# Antibody side chains at the surface of an L7Ae-like protein

This site on the 50S ribosomal protein L7ae-like protein from Clostridiaceae mixes two kinds of chemistry. Tyrosines and aliphatic side chains on its strands and helices lie among glutamates, asparagines and a lysine, so an antibody Fv has to cover nonpolar surface while leaving the polar groups with partners or access to water. All structures and binding outcomes here are computed, not measured.

Target: MLDNKSNKIVGVKQSVKLLKSLQNYANLKIYVANDAEIGVIKPLVELAKCKQLEVNYVATMKELGQLCEIDVGAAAALILE

Starting Fv: VH: QVQLVQSGAEVKKPGSSVKVSCKASGGSSRNNIISWVRQAPGQGLEWMGWININLLITNYAQKFQGRVIITADESSNTAYMELNSLKSEDTAVYYCAKIEFLSDSSGSSPGTAALDIWGQGTMVTVSS VL: DIVLTQTPLSLPVSLGDQASISCRSSQSLLSSFGYTYLHWYLQKPGQSPKLLIYKVSNRASGVPDRFSGSGSGTDFTLKISRVEAEDLGVYFCSQGSLTMRFTFGAGTKLELK

The predicted pose of the binder on its target:
């Protein structure tokens, strides 16, 4: 669940958890890193497919981490835009 | 070193279907995303859709939604594009292209998806 | 969808000329990341298109430095400082969203006078 200071959820498990709890996906963007391990991101990708949500690719985990304003790489994120 | 090799030219009658293959070789084993683009004679380029071969997820251009089916066989690293209910205006060269994520020279900005590697094209002629 | 308008549609040149091709977008191409995903492709006669310039101004591998791209927002330009015979063909601008939904301009044919 996004808090008042953040429009971002970082990580596969947290992203899956939030997606399962939501009823409305307006302005929600799903991001995965192109260099992330397939097995790691697969649960999020499968959930997105079931919900007919588009998956956005970012080139690397380093770049996705930068998008999320963290000092480490991220394999996946949800961003409210 | 990545190569995309497409199936051969086809002549089809209106109302039939065509299935074009695109085999990728020499590339990474992960996140292979193959895009399909067509070009009618004397015309520009028109994006049709893409598939991630490894995750089997697709995205279709709105114009082709419901008429195009893009599939893949991960074991052979091959993507397929099937276009149904063919009309004479579907006469075109059909290209597959591999999406590459390209960074700028600094490496400090997000990489961008571009159609960097293209197959040789497959001519599909629809005539009565 | 985003419409890309290229001018001119035909550009006759002599070898050694400077050439300039314009691409105008129906809406801003600035992404939510603050970057612009505007690309240029060259299709030589009888060949598949080839990526020339990506993200406005970055040359693809093997592309000579006589090619340069510039622009922002809705207005973009491809320049060739000294046209050579291998530069002849059709130039397409293209945009892609983060979901890689590509669109293309109609093309500009660079040809000899």
């Amino acid at each position: 669940m996004l808090d008042n200071k953040s429009n971002k959820i970082v990580g596969v498990k947290q992203s899956v958890k939030l997606l399962k709890s939501l009823q409305n996906y307006a302005n929600l963007k799903i991001y995965v890193a192109n260099d992330a391990e397939i097995g790691v991101i697969k649960p999020l990708v499968e959930l997105a497919k079931c919900k007919q949500l588009e998956v956005n690719y970012v080139a690397t985990m380093k770049e996705l981490g930068q998008l999320c304003e963290i000092d480490v790489g991220a394999a996946a994120a949800l961003i409210l835009e | 070193q990545v190569q995309l090799v497409q199936s051969g030219a086809e002549v089809k009658k209106p109302g039939s279907s065509v299935k074009v293959s695109c085999k990728a070789s020499g590339g990474s084993s992960r996140n292979n995303i193959i895009s399909w683009v067509r070009q009618a004679p004397g015309q520009g380029l028109e994006w049709m859709g893409w598939i991630n071969i490894n995750l089997l997820i697709t995205n279709y251009a709105q114009k082709f939604q419901g008429r195009v089916i893009i599939t893949a066989d991960e074991s052979s690293n091959t993507a397929y594009m099937e276009l149904n209910s063919l009309k004479s205006e579907d006469t075109a060269v059909y290209y597959c292209a591999k999406i590459e994520f390209l960074s700028d020279s600094s490496g400090s900005s997000p990489g961008t998806a571009a159609l960097d590697i293209w197959g040789q094209g497959t001519m599909v002629t629809v005539s009565s | 969808d985003i419409v890309l308008t290229q001018t001119p549609l035909s550009l006759p040149v002599s070898l050694g000329d400077q050439a300039s091709i314009s691409c105008r977008s129906s809406q801003s191409l600035l992404s939510s990341f603050g970057y612009t995903y505007l690309h240029w492709y060259l299709q030589k006669p009888g060949q598949s298109p080839k990526l020339l310039i990506y993200k406005v101004s970055n040359r693809a591998s093997g592309v000579p430095d006589r090619f340069s791209g510039s622009g922002s927002g809705t207005d973009f330009t491809l320049k060739i400082s000294r046209v050579e015979a291998e530069d002849l063909g059709v130039y397409f601008c293209s945009q892609g969203s983060l979901t890689m939904r590509f669109t293309f301009g109609a093309g500009t044919k660079l040809e000899l006078k």

Numbering is sequential along each chain and follows no antibody scheme. Binder residues carry VH or VL, and residues without a prefix belong to the target. Each design is made from the running best, which is initially the starting Fv.

## 1. VH F101E, VL S32T and VL R101P

VH F101 in CDR-H3 rests against N34, Y57 and A59, VL S32 hydrogen-bonds to E81, and VL R101 grazes E54. The predicted interaction between the target and this variant suffers greatly. No reliable pose emerges. Trading an aromatic ring for a charge may be costly, but the replacements cannot be judged separately.

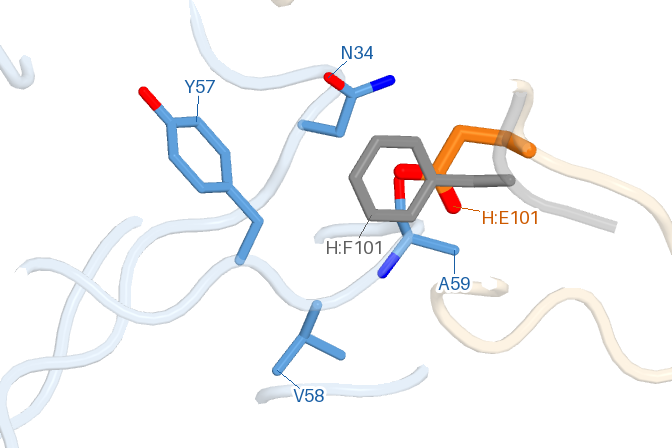
VH F101E laid onto the earlier pose, with the old side chain gray, the new one orange, and target N34, Y57, V58 and A59 blue. Dashes in these pictures mark polar contacts in a single prediction; the description keeps to bonds found in a majority of the models.

## 2. VH L55P

VH L55 in CDR-H2 leans on the helix residue I38. Modeling suggests that with proline here the binder loses much of its affinity. The variant cannot be placed with confidence. Proline shortens the nonpolar reach and restricts the backbone, either of which could unsettle the loop.

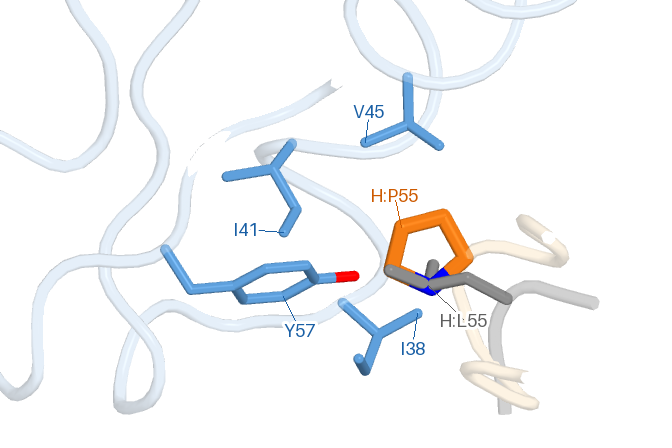
VH L55P overlaid on the earlier pose, near I38, I41, V45 and Y57.

## 3. VH N54R, VH I57N and VH G111A

VH N54 touches I38, VH I57 touches V45, and the VH G111 backbone hydrogen-bonds to E63. This variant's predicted affinity sinks below that of the running best.

The pose shifts. VH R54 bonds to the backbone of N34 and A36, VH N57 bonds to N34 and meets Y57, and VH A111 only brushes E63. VH F101 leaves N34 and Y57, so the new polar contacts may not repay the lost packing.

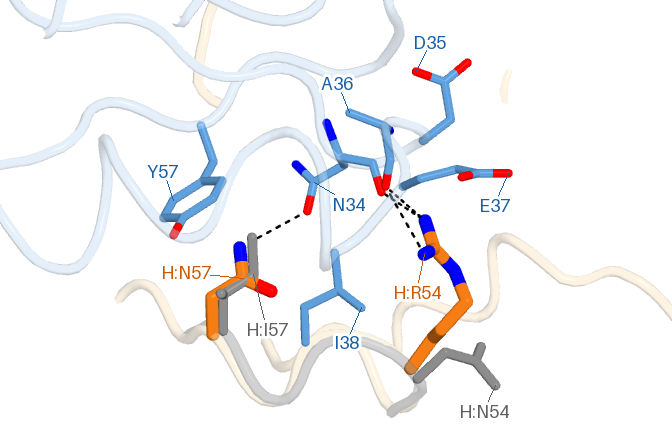
VH I57N and VH N54R near N34, A36, I38 and Y57, with the old binder laid onto the new pose.

## 4. VH I57L and VL F102Y

VH I57 contacts V45, while VL F102 has no lasting target contact. For this pair, predicted binding moves sharply upward, and the design becomes the running best.

VH L57 reaches V45, K49, V55 and Y57, and VH N59 gains a hydrogen bond to E54. Leucine branches farther from the backbone than isoleucine, which may suit the space between helix and strand. VL Y102 stays off the target, though an indirect contribution remains possible.

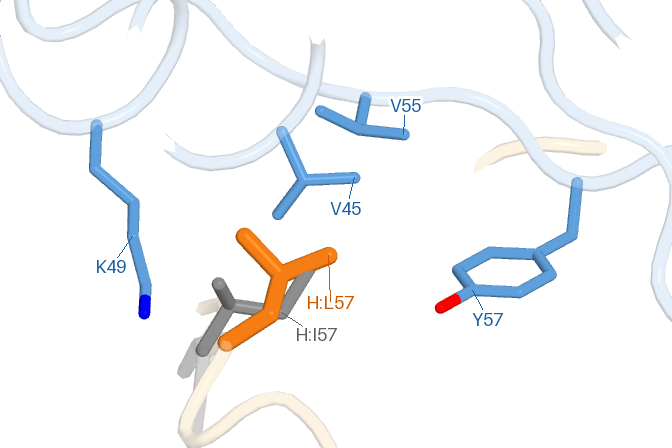
VH I57L among V45, K49, V55 and Y57.

## 5. VH G111S

VH G111 in CDR-H3 meets E63 through a backbone hydrogen bond. With serine, the modeled interaction suffers.

Serine keeps that bond and adds one from its side chain. Elsewhere, VH N54 leaves I38, VH L55 leaves K42, and VL F33 trades V58 for Y31 and I79. Making room for even a small side chain may cost more than its hydrogen bond returns.

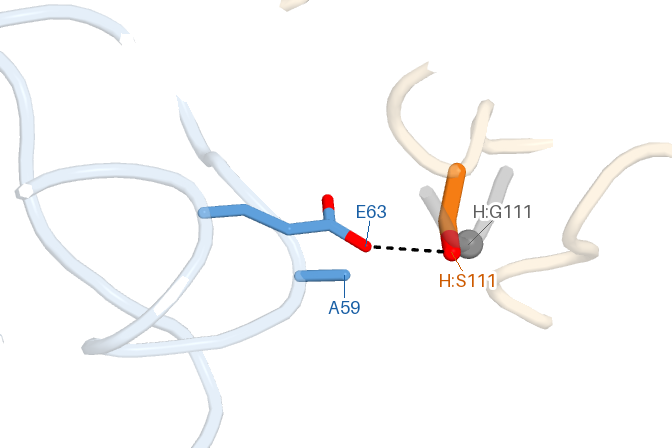
VH G111S beside A59 and E63.

## 6. VH W50M, VH N59H and VL M100F

VH W50 and VL M100 both lie against Y57, and VH N59 bonds to E54. Modeling indicates a large loss of affinity.

VH M50 makes no steady contact, VH H59 touches E54 and bonds to the V55 backbone, and VL F100 covers Y57 and A59. VH F101 loses Y57, and E63 bonds to VL Y37 in place of VH G111. Disrupted aromatic packing around Y57 is a plausible cause.

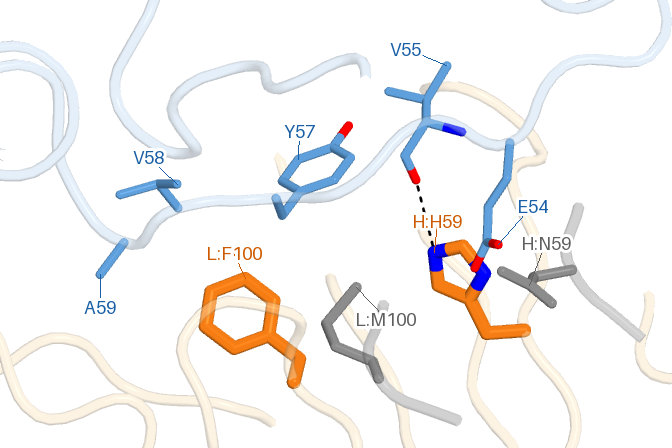
VL M100F and VH N59H with E54, V55, Y57 and A59.

## 7. VH N31Y and VH L57P

VH N31 in CDR-H1 bonds to the N34 backbone, and VH L57 sits among V45, K49, V55 and Y57. The variant's computed affinity falls far below that of the running best. There is no dependable pose to inspect. Tyrosine may crowd the target loop, and proline probably cannot fill the leucine's space.

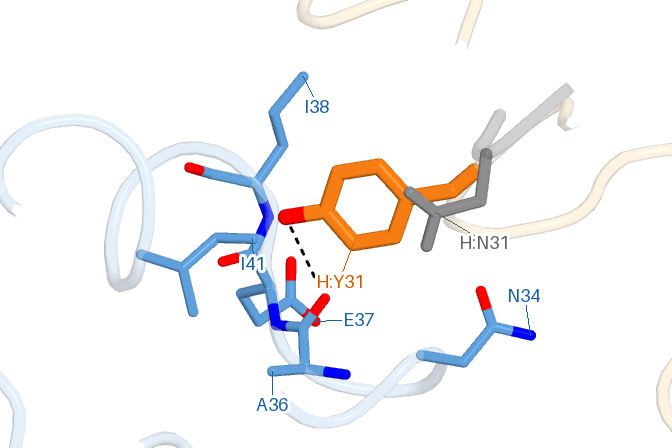
VH N31Y near N34, A36, E37 and I38.

## 8. VL T99S

VL T99 in CDR-L3 rests on E54. With serine, the direction of predicted binding is upward, and the replacement joins the running best.

VL S99 still touches E54, and its backbone now bonds to N56, although VH N54 eases off I38 and VL F33 off V58. Dropping threonine's methyl group may let the loop settle against the target strand.

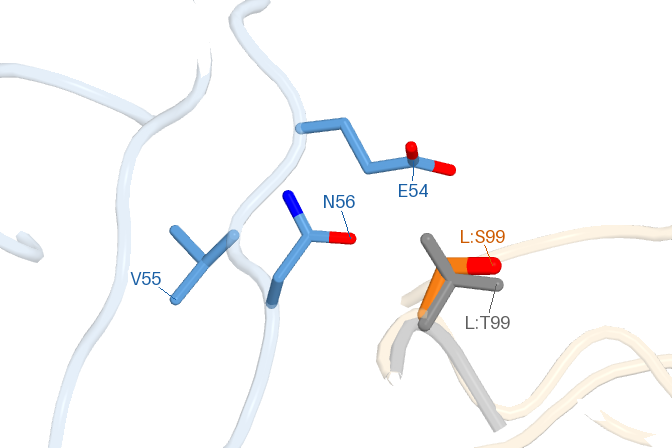
VL T99S alongside E54, V55 and N56.

## 9. VH L56Y and VL L98I

The VH L56 backbone bonds to K49. VL L98 contacts Y31 and pairs backbone to backbone with Y57. The predicted interaction suffers badly.

Both new residues keep those contacts, but VL S99 loses E54 and N56, despite new CDR-H1 bonds to N34 and D35 elsewhere. A β-branched isoleucine may displace its neighbor, though the tyrosine could share the blame.

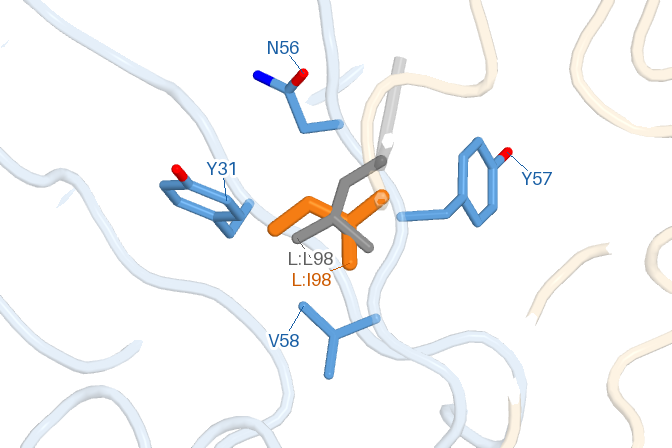
VL L98I with Y31, N56, Y57 and V58.

## 10. VH N54R and VH L55V

VH N54 now only skims I38, while VH L55 covers I38 and V45 and bonds to K49 through its backbone. Modeling suggests that the binder loses affinity.

VH R54 settles on I38, but VH V55 keeps only V45 and K49, and VH L56 loses its bond to K49. Valine may be too short to hold CDR-H2 along the helix; the arginine's share is unresolved.

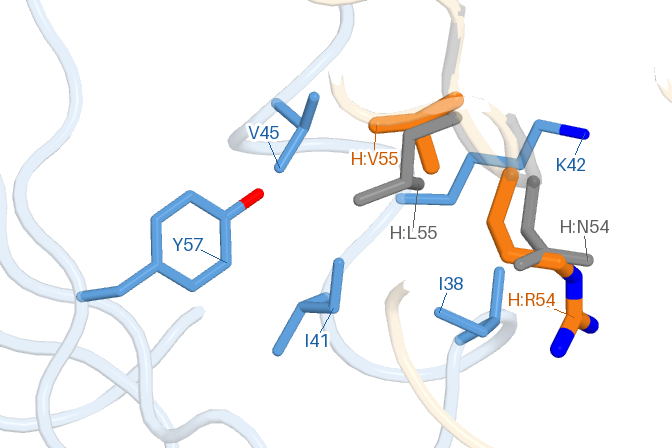
VH L55V and VH N54R near I38, I41, K42 and V45.

## 11. VH E100T, VH A113P and VL L98Y

Neither VH E100 nor VH A113 steadily touches the target, while VL L98 meets Y31 and the Y57 backbone. This variant's predicted affinity rises above that of the running best, and all three replacements are carried forward.

VL Y98 keeps the backbone pairing and spreads across Y31, N56, Y57, V58 and L67, while VL S99 gives up E54. The broad ring is an attractive explanation. The new VH residues still make no steady contact, but they could help by shaping CDR-H3 or removing a negative charge that faces an acidic site.

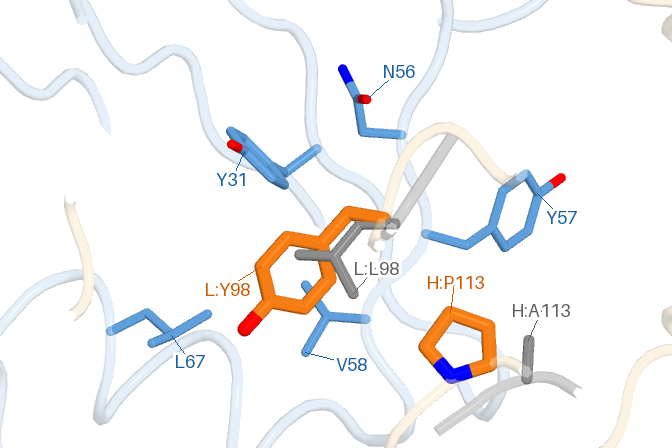
VL L98Y and VH A113P with Y31, N56, Y57, V58 and L67.

## 12. VH N54F

In the running best, VH N54 again rests on I38. With phenylalanine, the computed interaction suffers severely.

The ring also touches I38, but K49 loses its bond to the VH L55 backbone and its packing with VH L57. Although a nonpolar residue seems a natural partner for isoleucine, its bulk may lever CDR-H2 out of position.

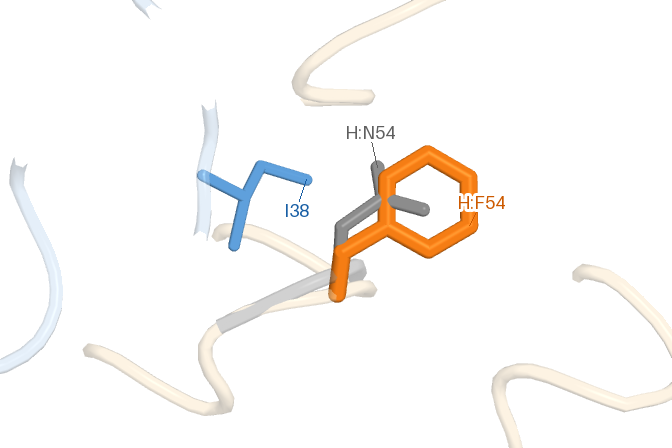
VH N54F next to I38.

## 13. VH I33F and VH P110L

VH I33 contacts Y57, and VH P110 brushes E63 and L67. Modeling points to reduced affinity.

VH F33 stays on Y57, and VH L110 presses more fully against E63 and L67. However, VH N52 loses its bond to Y57, and VH L55 loses V45 and K49. The larger side chains seem to be accommodated at the expense of CDR-H2.

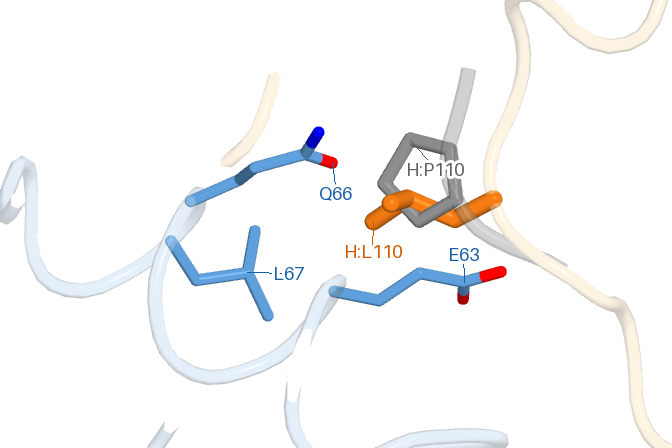
VH P110L beside E63, Q66 and L67.

## 14. VH N52D

VH N52 hydrogen-bonds to Y57. The variant's affinity is expected to stay about level with the running best, which keeps its asparagine. VH D52 retains the bond and also lies against Y57. Similar size and a shared ability to accept hydrogen bonds probably explain the tolerance.

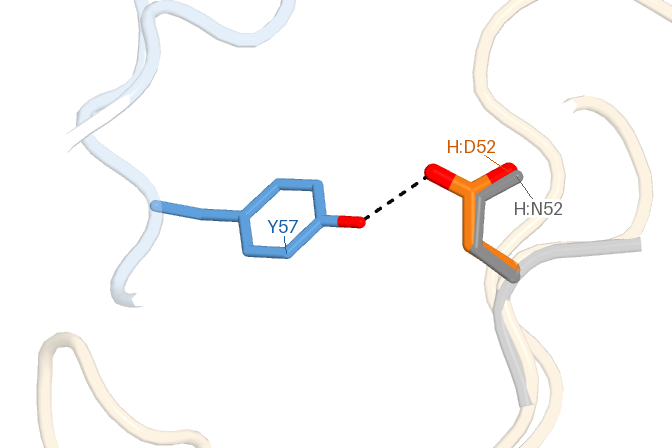
VH N52D next to Y57.

## 15. VH F101Y and VL Y98E

VH F101 covers N34, Y57, V58 and A59, while VL Y98 spans Y31, N56 to V58, and L67. Predicted binding moves steeply downward.

In a shifted pose, VH Y101 touches N34, D35 and A59 and bonds to the A59 backbone. VL E98 merely grazes Y57 to A59, without the backbone pairing. Glutamate likely suits this largely nonpolar patch poorly, and the added hydroxyl may also redirect CDR-H3.

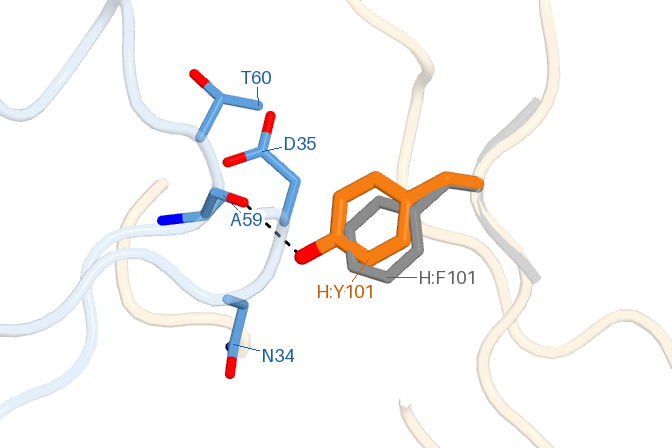
VH F101Y near N34, D35, A59 and T60, with the old binder laid onto the new pose.

## 16. VL S99K

The VL S99 backbone bonds to N56. With lysine, the modeled interaction suffers greatly.

VL K99 hardly reaches N56 and Y57, and the bonds from VH L56 to K49 and VH N59 to E54 disappear. Together with the preference for serine over threonine, this suggests that there is little room here.

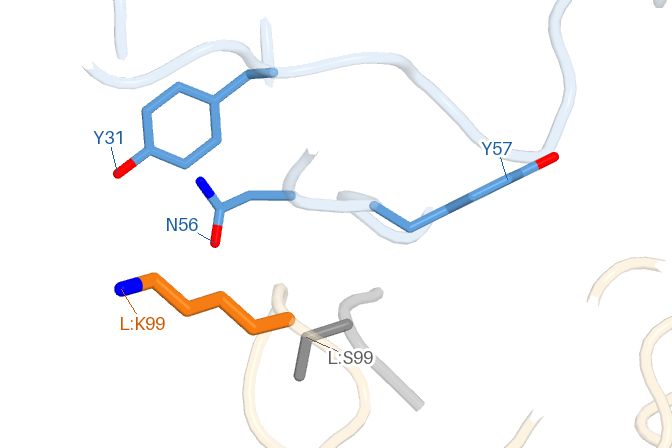
VL S99K near Y31, N56 and Y57, with the old binder overlaid on the new pose.

## 17. VH G111R

VH G111 still holds its backbone bond to E63. Modeling suggests that arginine costs the binder much of its affinity.

VH R111 forms a salt bridge with D35 instead, and CDR-H2 loses contacts with V45, K49 and E54. As with serine, a new polar contact fails to compensate, perhaps because the loop needs glycine's small size or backbone freedom.

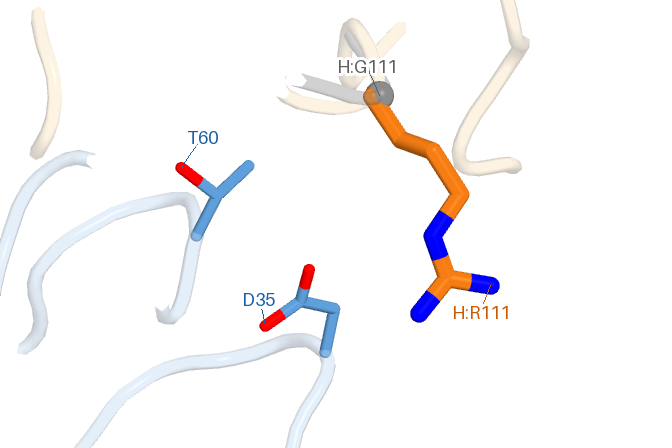
VH G111R near D35 and T60, with the old binder laid onto the new pose.

## 18. VL R101S

VL R101 makes only glancing contact with E54. The variant's predicted affinity drops far below that of the running best. No trustworthy pose results, and so slight a contact does not explain the loss. The arginine may support CDR-L3 or complement the site's negative charge.

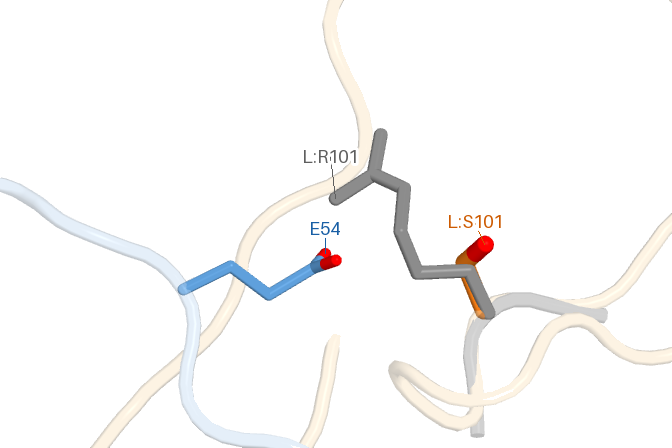
VL R101S overlaid on the earlier pose, near E54.

## The best design

Design 11 is the best overall, with predicted binding far better than at the start. It carries VH I57L, VH E100T, VH A113P, VL L98Y, VL T99S and VL F102Y.

Final Fv: VH: QVQLVQSGAEVKKPGSSVKVSCKASGGSSRNNIISWVRQAPGQGLEWMGWININLLLTNYAQKFQGRVIITADESSNTAYMELNSLKSEDTAVYYCAKITFLSDSSGSSPGTPALDIWGQGTMVTVSS VL: DIVLTQTPLSLPVSLGDQASISCRSSQSLLSSFGYTYLHWYLQKPGQSPKLLIYKVSNRASGVPDRFSGSGSGTDFTLKISRVEAEDLGVYFCSQGSYSMRYTFGAGTKLELK

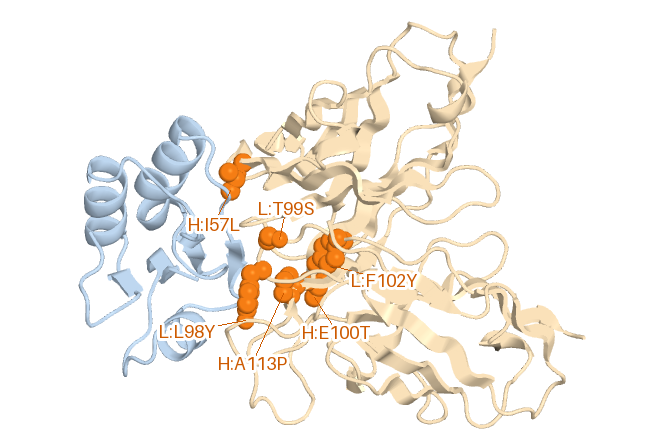
The final complex, with the target pale blue, the binder pale orange, and side chains that differ from the start as orange spheres.

## What this target wants

The predictions favor a nonpolar enclosure for Y57, built from VH I33, VH W50, VH L57, VH F101, VL Y98 and VL M100, with asparagine or aspartate at VH 52 as a hydrogen-bond partner. Leucines at VH 55 and VH 57 suit the helix bearing I38, V45 and K49. Along the strand, the favored pair is a broad aromatic at VL 98 and a small serine at VL 99, both bonding through their backbones. The gains with VH L57 and VL Y98 come alongside other replacements, so their individual credit is inferred.

At the rim, VH R30, VH N31 and VH N59 supply polar partners for E37, N34 and E54. The predictions also favor keeping glycine at VH 111 and arginine at VL 101. They disfavor bulk at VH 54 or VL 99, proline in place of the contacting CDR-H2 leucines, and designs that swap the central aromatics for glutamate. An added hydrogen bond or salt bridge tends not to pay when it disturbs the established packing.